A glutamate stood at the edge of the site, its negative charge bordering a long, largely hydrophobic helical surface. The target was the terminase small subunit of Helicobacter sp. 13S00482-2, possibly one domain of it, and the binder was a 68-residue minibinder with two helices.

Target: MKVTTKELGNIINITPRHIYNLEKSQVFSKEDKDVWVLEKVIPAYIKYKTEGGEGTNLAKSREKKEKYEAELKRLEYLKRMGQLIPIEGVAKELEDIAITVSNKLYSIPPKLKSRYQLDSKIESIIIKEIEDVLKELKDPSIYDKQAQEIAKKIELEKTLQKEMSEDESRATSSNNQGQDDK

Starting design: MEEKKEFLKELKEIIKEAEKAEKKVEKIAKKYSGSNGPEQFYARFILQRLKQIRQILELIAKIIESSS

Here is the predicted structure of the unmutated complex.
Amino acid sequence: MKVTTKELGNIINITPRHIYNLEKSQVFSKEDKDVWVLEKVIPAYIKYKTEGGEGTNLAKSREKKEKYEAELKRLEYLKRMGQLIPIEGVAKELEDIAITVSNKLYSIPPKLKSRYQLDSKIESIIIKEIEDVLKELKDPSIYDKQAQEIAKKIELEKTLQKEMSEDESRATSSNNQGQDDK
Amino acid sequence: MEEKKEFLKELKEIIKEAEKAEKKVEKIAKKYSGSNGPEQFYARFILQRLKQIRQILELIAKIIESSS
Repeated sequence: MKVTTKELGNIINITPRHIYNLEKSQVFSKEDKDVWVLEKVIPAYIKYKTEGGEGTNLAKSREKKEKYEAELKRLEYLKRMGQLIPIEGVAKELEDIAITVSNKLYSIPPKLKSRYQLDSKIESIIIKEIEDVLKELKDPSIYDKQAQEIAKKIELEKTLQKEMSEDESRATSSNNQGQDDK
Repeated sequence: MEEKKEFLKELKEIIKEAEKAEKKVEKIAKKYSGSNGPEQFYARFILQRLKQIRQILELIAKIIESSS
């Protein structure tokens, strides 16, 4: 659904100047002059507000990446030391919290329909955002998948570091009589 | 008008419950921050999703308030 800047501002209750400032901060972008795609903009605006109201700042993005990488190395260390706690219990507790909040969300769509002052397409976009978040929160395998992906990245980095270290050892020995493969 | 005010009140109550859930998840993240990294990653993921829910509800409330 495509809307003008003025229409977008009326929908999310912010000024056109604020919309352009959010675009300048790379929160979302227009499709064309005075054209905004709600299916892209509304999810991006919700994400921006979810992250504390600051736009994507390059310095903050680099800081987050560095913290994430440090946490991955810490996770690898804890796994190697056998100190990791079973994830299933924590995932279950977090899922129960999410389901409790989610169950209250299911009452919202019928009540929006009773206030048919809004475009039904706008209502549908919002309901889709609710449903997308609910799917992520209710599926405990999402947490397991993220843990598995993190574990895969750690194992890949381990493999690459091991291969580099073995190559350095062969080169350092200055002796091609080594029997190690590459 | 009374239905609209009552719905806004319900939204604000759910928003408060989401904030309460966010605080509970933050406590879990802090409990595991020093010793067990994976629980912190999962708690951060859930926290972001709870914040997203709250922002969706706040957006709905803003739309209803402006649609009078």

All structures and outcomes were computed, and none was measured experimentally. Each round altered the working design, the best found up to that point. Below, residues belong to the binder unless assigned to the target.

## Round 1

Substitutions p.Lys51Arg, p.Ile56Val and p.Lys62Tyr replaced residues touching, respectively, target Thr50, target Ile46, Glu129 and Ile130, and target Asn13. The variant was predicted to perform like the working design and was not kept. Most of these contacts persisted. Val56 lost target Glu129, while Tyr62 removed a positive charge near target Lys49, so small effects may have cancelled.

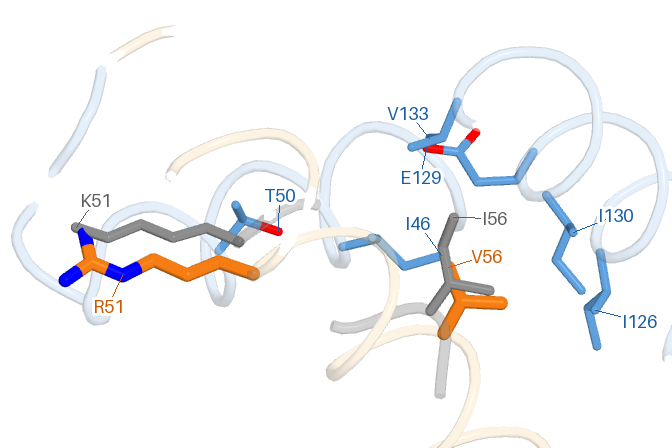
Substitutions p.Ile56Val and p.Lys51Arg (old side chains gray, new orange) are shown with target Ile46, Thr50 and Ile130 (blue). Throughout, dashed lines are the polar contacts of just the one model drawn; the text goes by what most predictions agree on, which may be fewer bonds.

## Round 2

Substitution p.Ser33Ala altered a loop residue without stable contacts, and p.Arg49Thr replaced an arginine that lay against target Leu137 and formed a salt bridge with target Glu136. The mutant was expected to bind far less avidly. No reliable pose emerged. Threonine lacks arginine's reach and charge, a plausible cause.

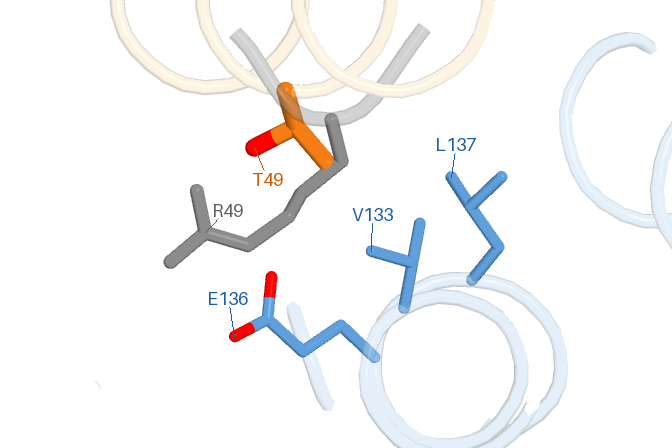
Substitution p.Arg49Thr is shown with target Val133, Glu136 and Leu137.

## Round 3

Before p.Ala43Asp, p.Leu59Ala and p.Ile64Lys, Ala43 grazed target Leu94, Leu59 rested on target Ile12 and Ile46, and Ile64 had no stable partner. Predicted binding was far worse, and the complex could not be modelled confidently. Charge beside a leucine or the loss of hydrophobic bulk could have been responsible.

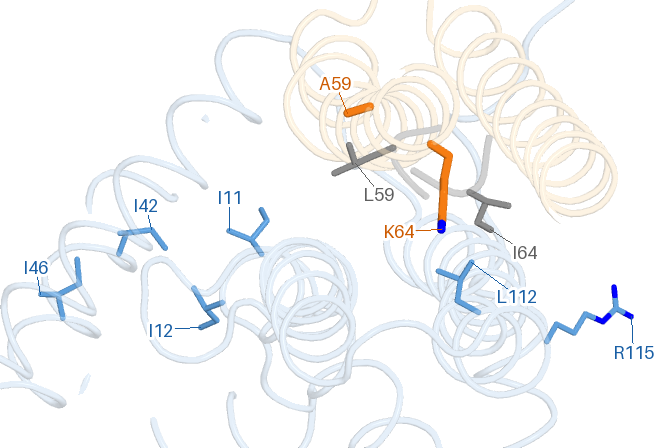
Substitutions p.Leu59Ala and p.Ile64Lys are shown with target Ile12, Ile46, Leu112 and Arg115.

## Round 4

Substitutions p.Phe41Gln, p.Ile46Leu and p.Ser67Glu replaced a ring lying on target Tyr68, a residue brushing target Leu94 and Leu137, and one without lasting contacts. On this prediction, binding was about unchanged, and the working design stayed. Leu46 settled against target Leu94, Ile97 and Ala98, and Glu67 hydrogen-bonded to target Tyr116, perhaps offsetting the lost ring.

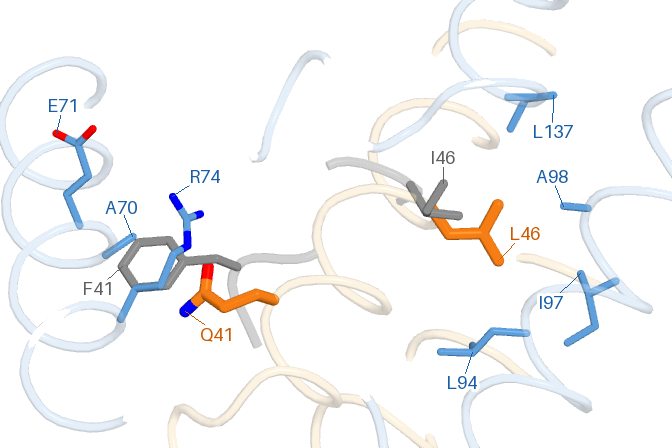
Substitutions p.Ile46Leu and p.Phe41Gln are shown with target Arg74, Leu94, Ile97 and Ala98.

## Round 5

Substitution p.Lys24Leu changed a residue lying on target Ile97, and p.Ile64Thr changed one with no stable partner. The variant underperformed the working design in the model. Leu24 kept its contact and Thr64 hydrogen-bonded to target Tyr116. However, Phe7 and Leu11 left target Ile108, and Ile53 left target Val101, which may have cost more.

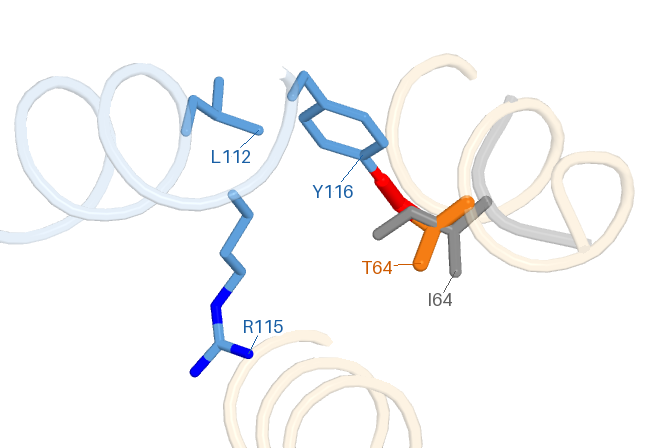
Substitution p.Ile64Thr is shown with target Leu112, Arg115 and Tyr116.

## Round 6

Before p.Asn36Val, p.Glu39Met and p.Phe45Met, Asn36 skimmed target Arg74, Glu39 touched target Val90, and Phe45 rested on target Ile142. The mutant was expected to bind less avidly. Met39 spread across target Ile87, Val90 and Ala91, but Met45 only grazed target Ile142. Losing the broad aromatic face possibly outweighed the gain.

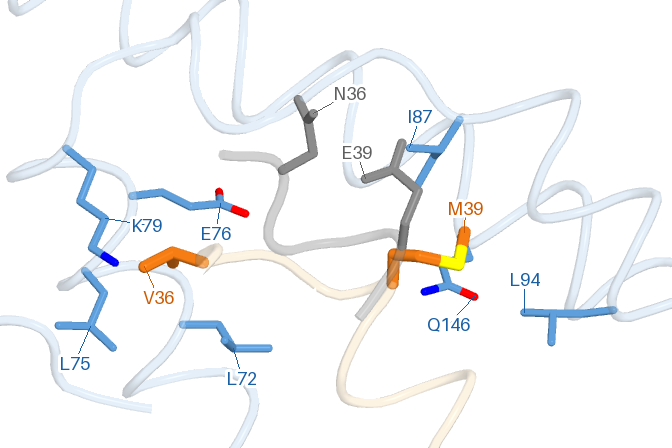
Substitutions p.Glu39Met and p.Asn36Val are shown with target Leu75, Ile87 and Leu94.

## Round 7

Substitutions p.Ile28Asn, p.Asn36Trp and p.Phe45Arg replaced residues that met, respectively, target Glu93 and Leu94, target Arg74 (lightly), and target Ile142. Computed binding was far worse, with no trustworthy pose. Polar side chains at 28 and 45 probably suited the hydrophobic surface poorly, though the bulky tryptophan could also have interfered.

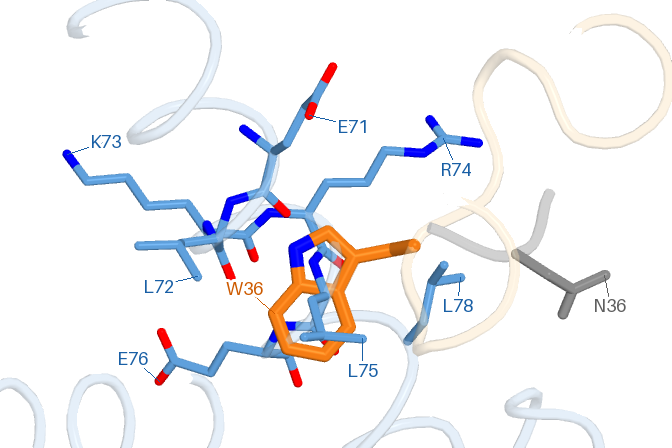
Substitution p.Asn36Trp, overlaid on the earlier pose, is shown with target Glu71, Arg74 and Leu75.

## Round 8

Before p.Leu11Trp, p.Tyr42Phe and p.Arg49Ile, Leu11 touched target Ile108, Tyr42 touched target Leu94 and Tyr143, and Arg49 paired with target Glu136. On this prediction, binding became far weaker. The pose was uncertain, but removing the salt bridge was again a candidate cause, as was crowding by tryptophan.

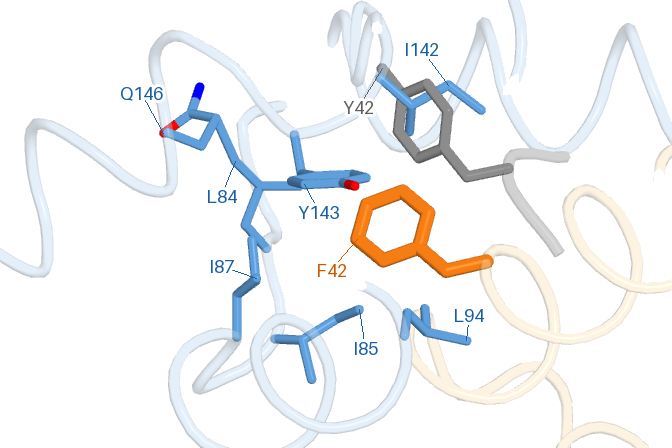
Substitution p.Tyr42Phe is shown with target Leu94, Ile142 and Tyr143.

## Round 9

Substitution p.Ile53Leu altered a residue lying on target Val101, Leu105 and Val133, and p.Ile56Thr altered one on target Ile46, Glu129 and Ile130. The variant was predicted to underperform the working design. Leu53 traded target Val101 for Ile130, and Thr56 made only glancing contacts. Since similarly sized valine had been tolerated in round 1, polarity at 56 may have mattered.

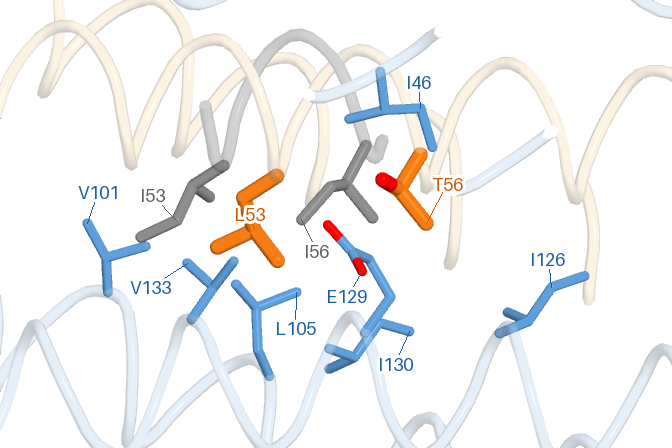
Substitutions p.Ile53Leu and p.Ile56Thr are shown with target Val101, Leu105, Ile130 and Val133.

## Round 10

Before p.Ala21Gly, p.Glu39Ile and p.Ser67Ala, Ala21 brushed target Ile97 and Val101, Glu39 touched target Val90, and Ser67 had no stable partner. The mutant was expected to bind more avidly and became the working design. Ile39 covered target Ile87, Val90 and Ala91, while the other two gained no contacts. Replacing a charge on this nonpolar patch probably helped, although similar coverage by methionine had not sufficed in round 6, where Phe45 was also changed.

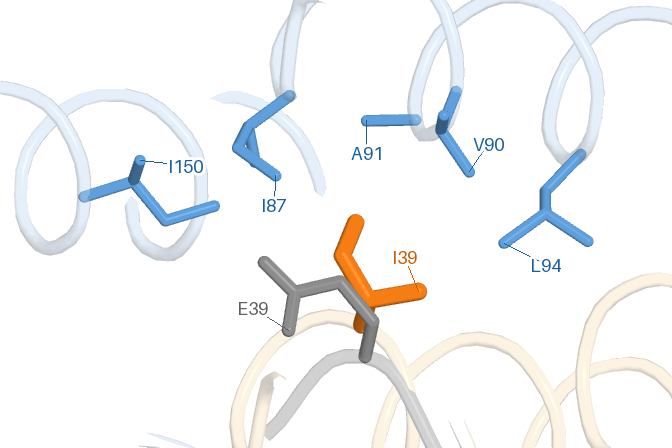
Substitution p.Glu39Ile, with the old binder overlaid on the new pose, is shown with target Ile87, Val90 and Ala91.

## Round 11

Substitution p.Leu11Ile changed a residue on target Ile108, and p.Tyr42Leu replaced a ring that now lay against target Tyr143 and hydrogen-bonded to its backbone. Predicted binding was better, and both were carried forward. Ile11 only skimmed its partner, but Leu42 fitted among target Ala91, Tyr143 and Gln146. Ile39 also reached target Leu94, and Phe45 reached target Leu137, suggesting that the smaller side chain let its neighbors sit closer.

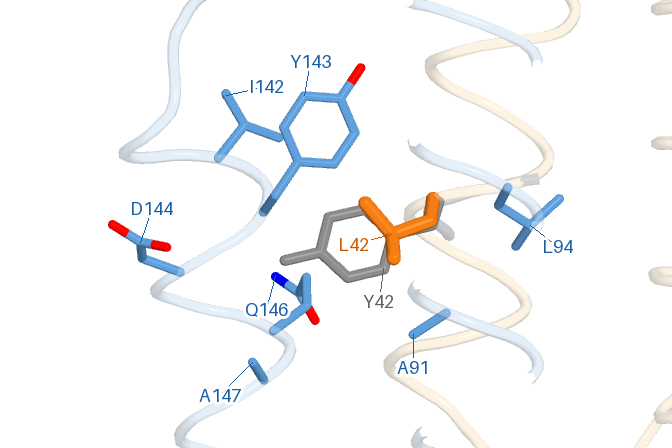
Substitution p.Tyr42Leu is shown with target Ala91, Tyr143 and Gln146.

## Round 12

Before p.Ile14Ala and p.Lys30Asp, Ile14 touched target Lys104 and Ile108, and Lys30 had no lasting contact. On this prediction, binding was essentially no different, and neither was kept. Ala14 retained only target Ile108, but a new salt bridge from Glu10 to target Arg115 may have compensated.

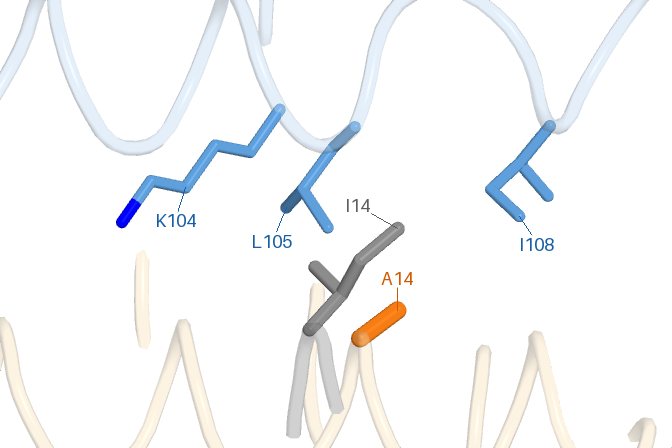
Substitution p.Ile14Ala is shown with target Lys104, Leu105 and Ile108.

## Round 13

Substitution p.Tyr32Phe altered a ring on target Ile87 and Val90, and p.Arg49Thr replaced the residue spanning target Val133, Glu136 and Leu137. The variant underperformed the working design in the model. Phe32 kept its contacts, whereas Thr49 retained only target Leu137, making the lost salt bridge and reach the likelier cause.

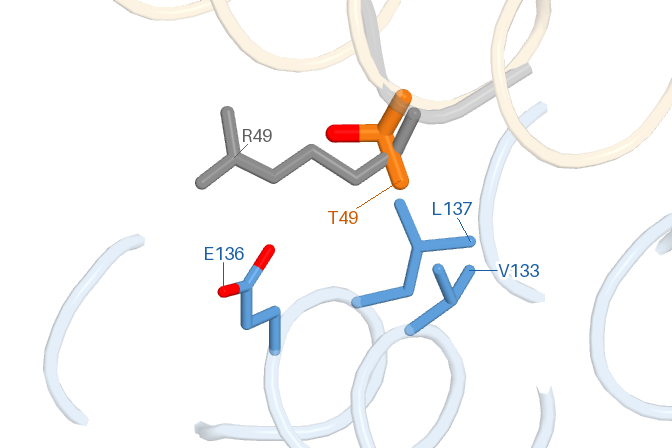
Substitution p.Arg49Thr is shown with target Val133, Glu136 and Leu137.

## Round 14

Before p.Glu3Ala, p.Glu10Ser and p.Phe41Leu, Glu3 grazed target Arg115, and Phe41 lay on target Gln146. Glu10 hydrogen-bonded to target Ser107 and formed a salt bridge with target Lys111. The mutant was expected to bind less avidly. Ser10 lost both bonds and Leu41 made only slight contact. Glutamine at 41 had been tolerated in an earlier pose, which tentatively implicated Glu10.

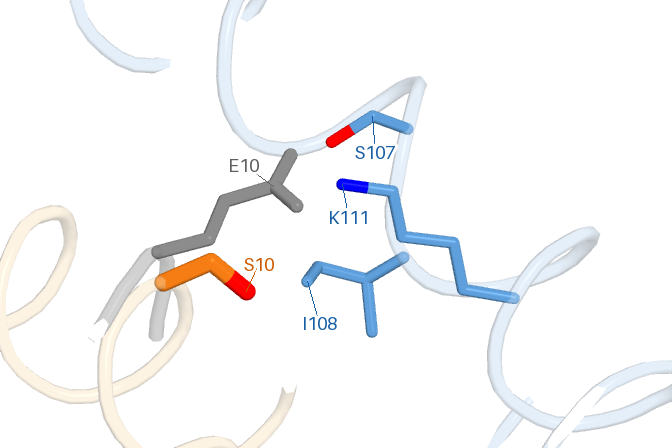
Substitution p.Glu10Ser is shown with target Ser107, Ile108 and Lys111.

## Round 15

Substitution p.Glu17Leu changed a residue on target Lys104, and p.Phe45Ser replaced the ring covering target Glu136, Leu137 and Ile142. Computed binding was far worse. Leu17 added target Val101, but Ser45 held no stable contact, probably leaving the hydrophobic patch uncovered.

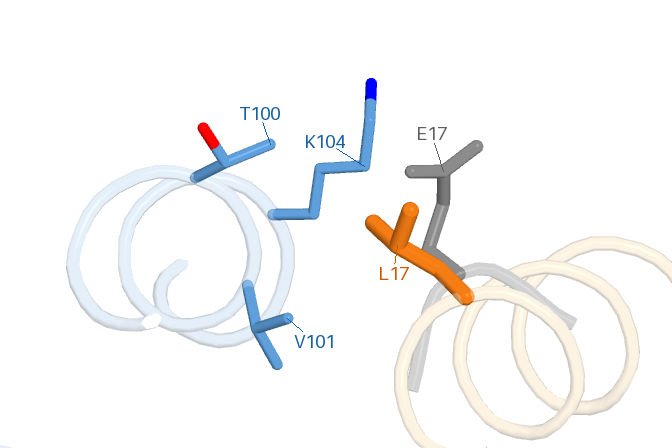
Substitution p.Glu17Leu is shown with target Thr100, Val101 and Lys104.

## Round 16

Before p.Ala18Ser, p.Tyr32Val and p.Leu50Trp, Ala18 grazed target Val101, Tyr32 covered target Ile87 and Val90, and Leu50 rested on target Val101. On this prediction, binding became far weaker. Val32 lost target Val90. Trp50 added target Ile97 and Ala98, but Lys24 and Val25 left target Ile97, suggesting that the large ring displaced the first helix.

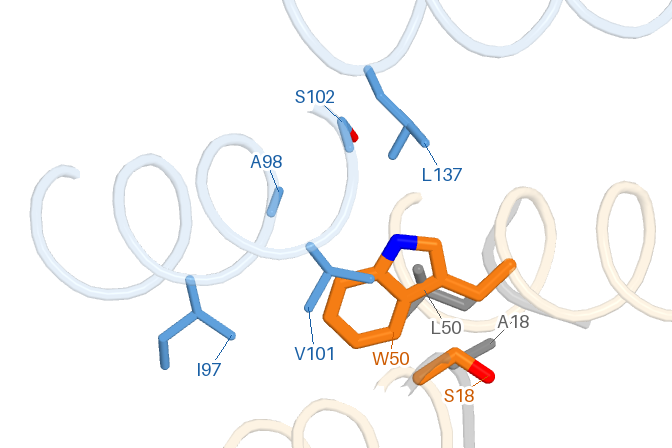
Substitutions p.Leu50Trp and p.Ala18Ser, with the old binder overlaid on the new pose, are shown with target Ile97, Ala98 and Val101.

## What the predictions favored

The best design came from round 11 and carried p.Leu11Ile, p.Ala21Gly, p.Glu39Ile, p.Tyr42Leu and p.Ser67Ala. It was predicted to bind far better than the starting design, with a confidently modelled interface.

Final design: MEEKKEFLKEIKEIIKEAEKGEKKVEKIAKKYSGSNGPIQFLARFILQRLKQIRQILELIAKIIESAS

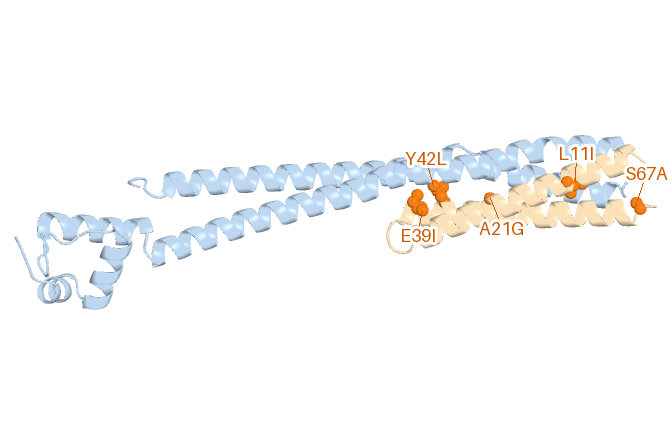
The final complex is shown with the target pale blue, the binder pale orange and the substituted side chains as orange spheres.

No substitution was tested alone, so individual preferences remained inferences. The predictions favored aliphatic side chains at 39 and 42 against target Ile87, Val90, Ala91 and Leu94, and phenylalanine at 45 over target Leu137 and Ile142. Ile28, Leu50, Ile53 and Ile56 continued the hydrophobic face along target Leu94, Val101, Leu105 and Ile130, with Phe7 on target Ile108 and Leu112. At the margins, the models favored long, complementary charges: Arg49 for target Glu136 and Glu10 for target Lys111.

Every variant that replaced Phe45 or Arg49 was predicted to bind worse. So were those with tryptophan at 11, 36 or 50, or polar residues at 28, 56 or 64. The predictions thus favored moderately sized hydrophobic side chains that preserved their neighbors' packing, with both salt bridges intact.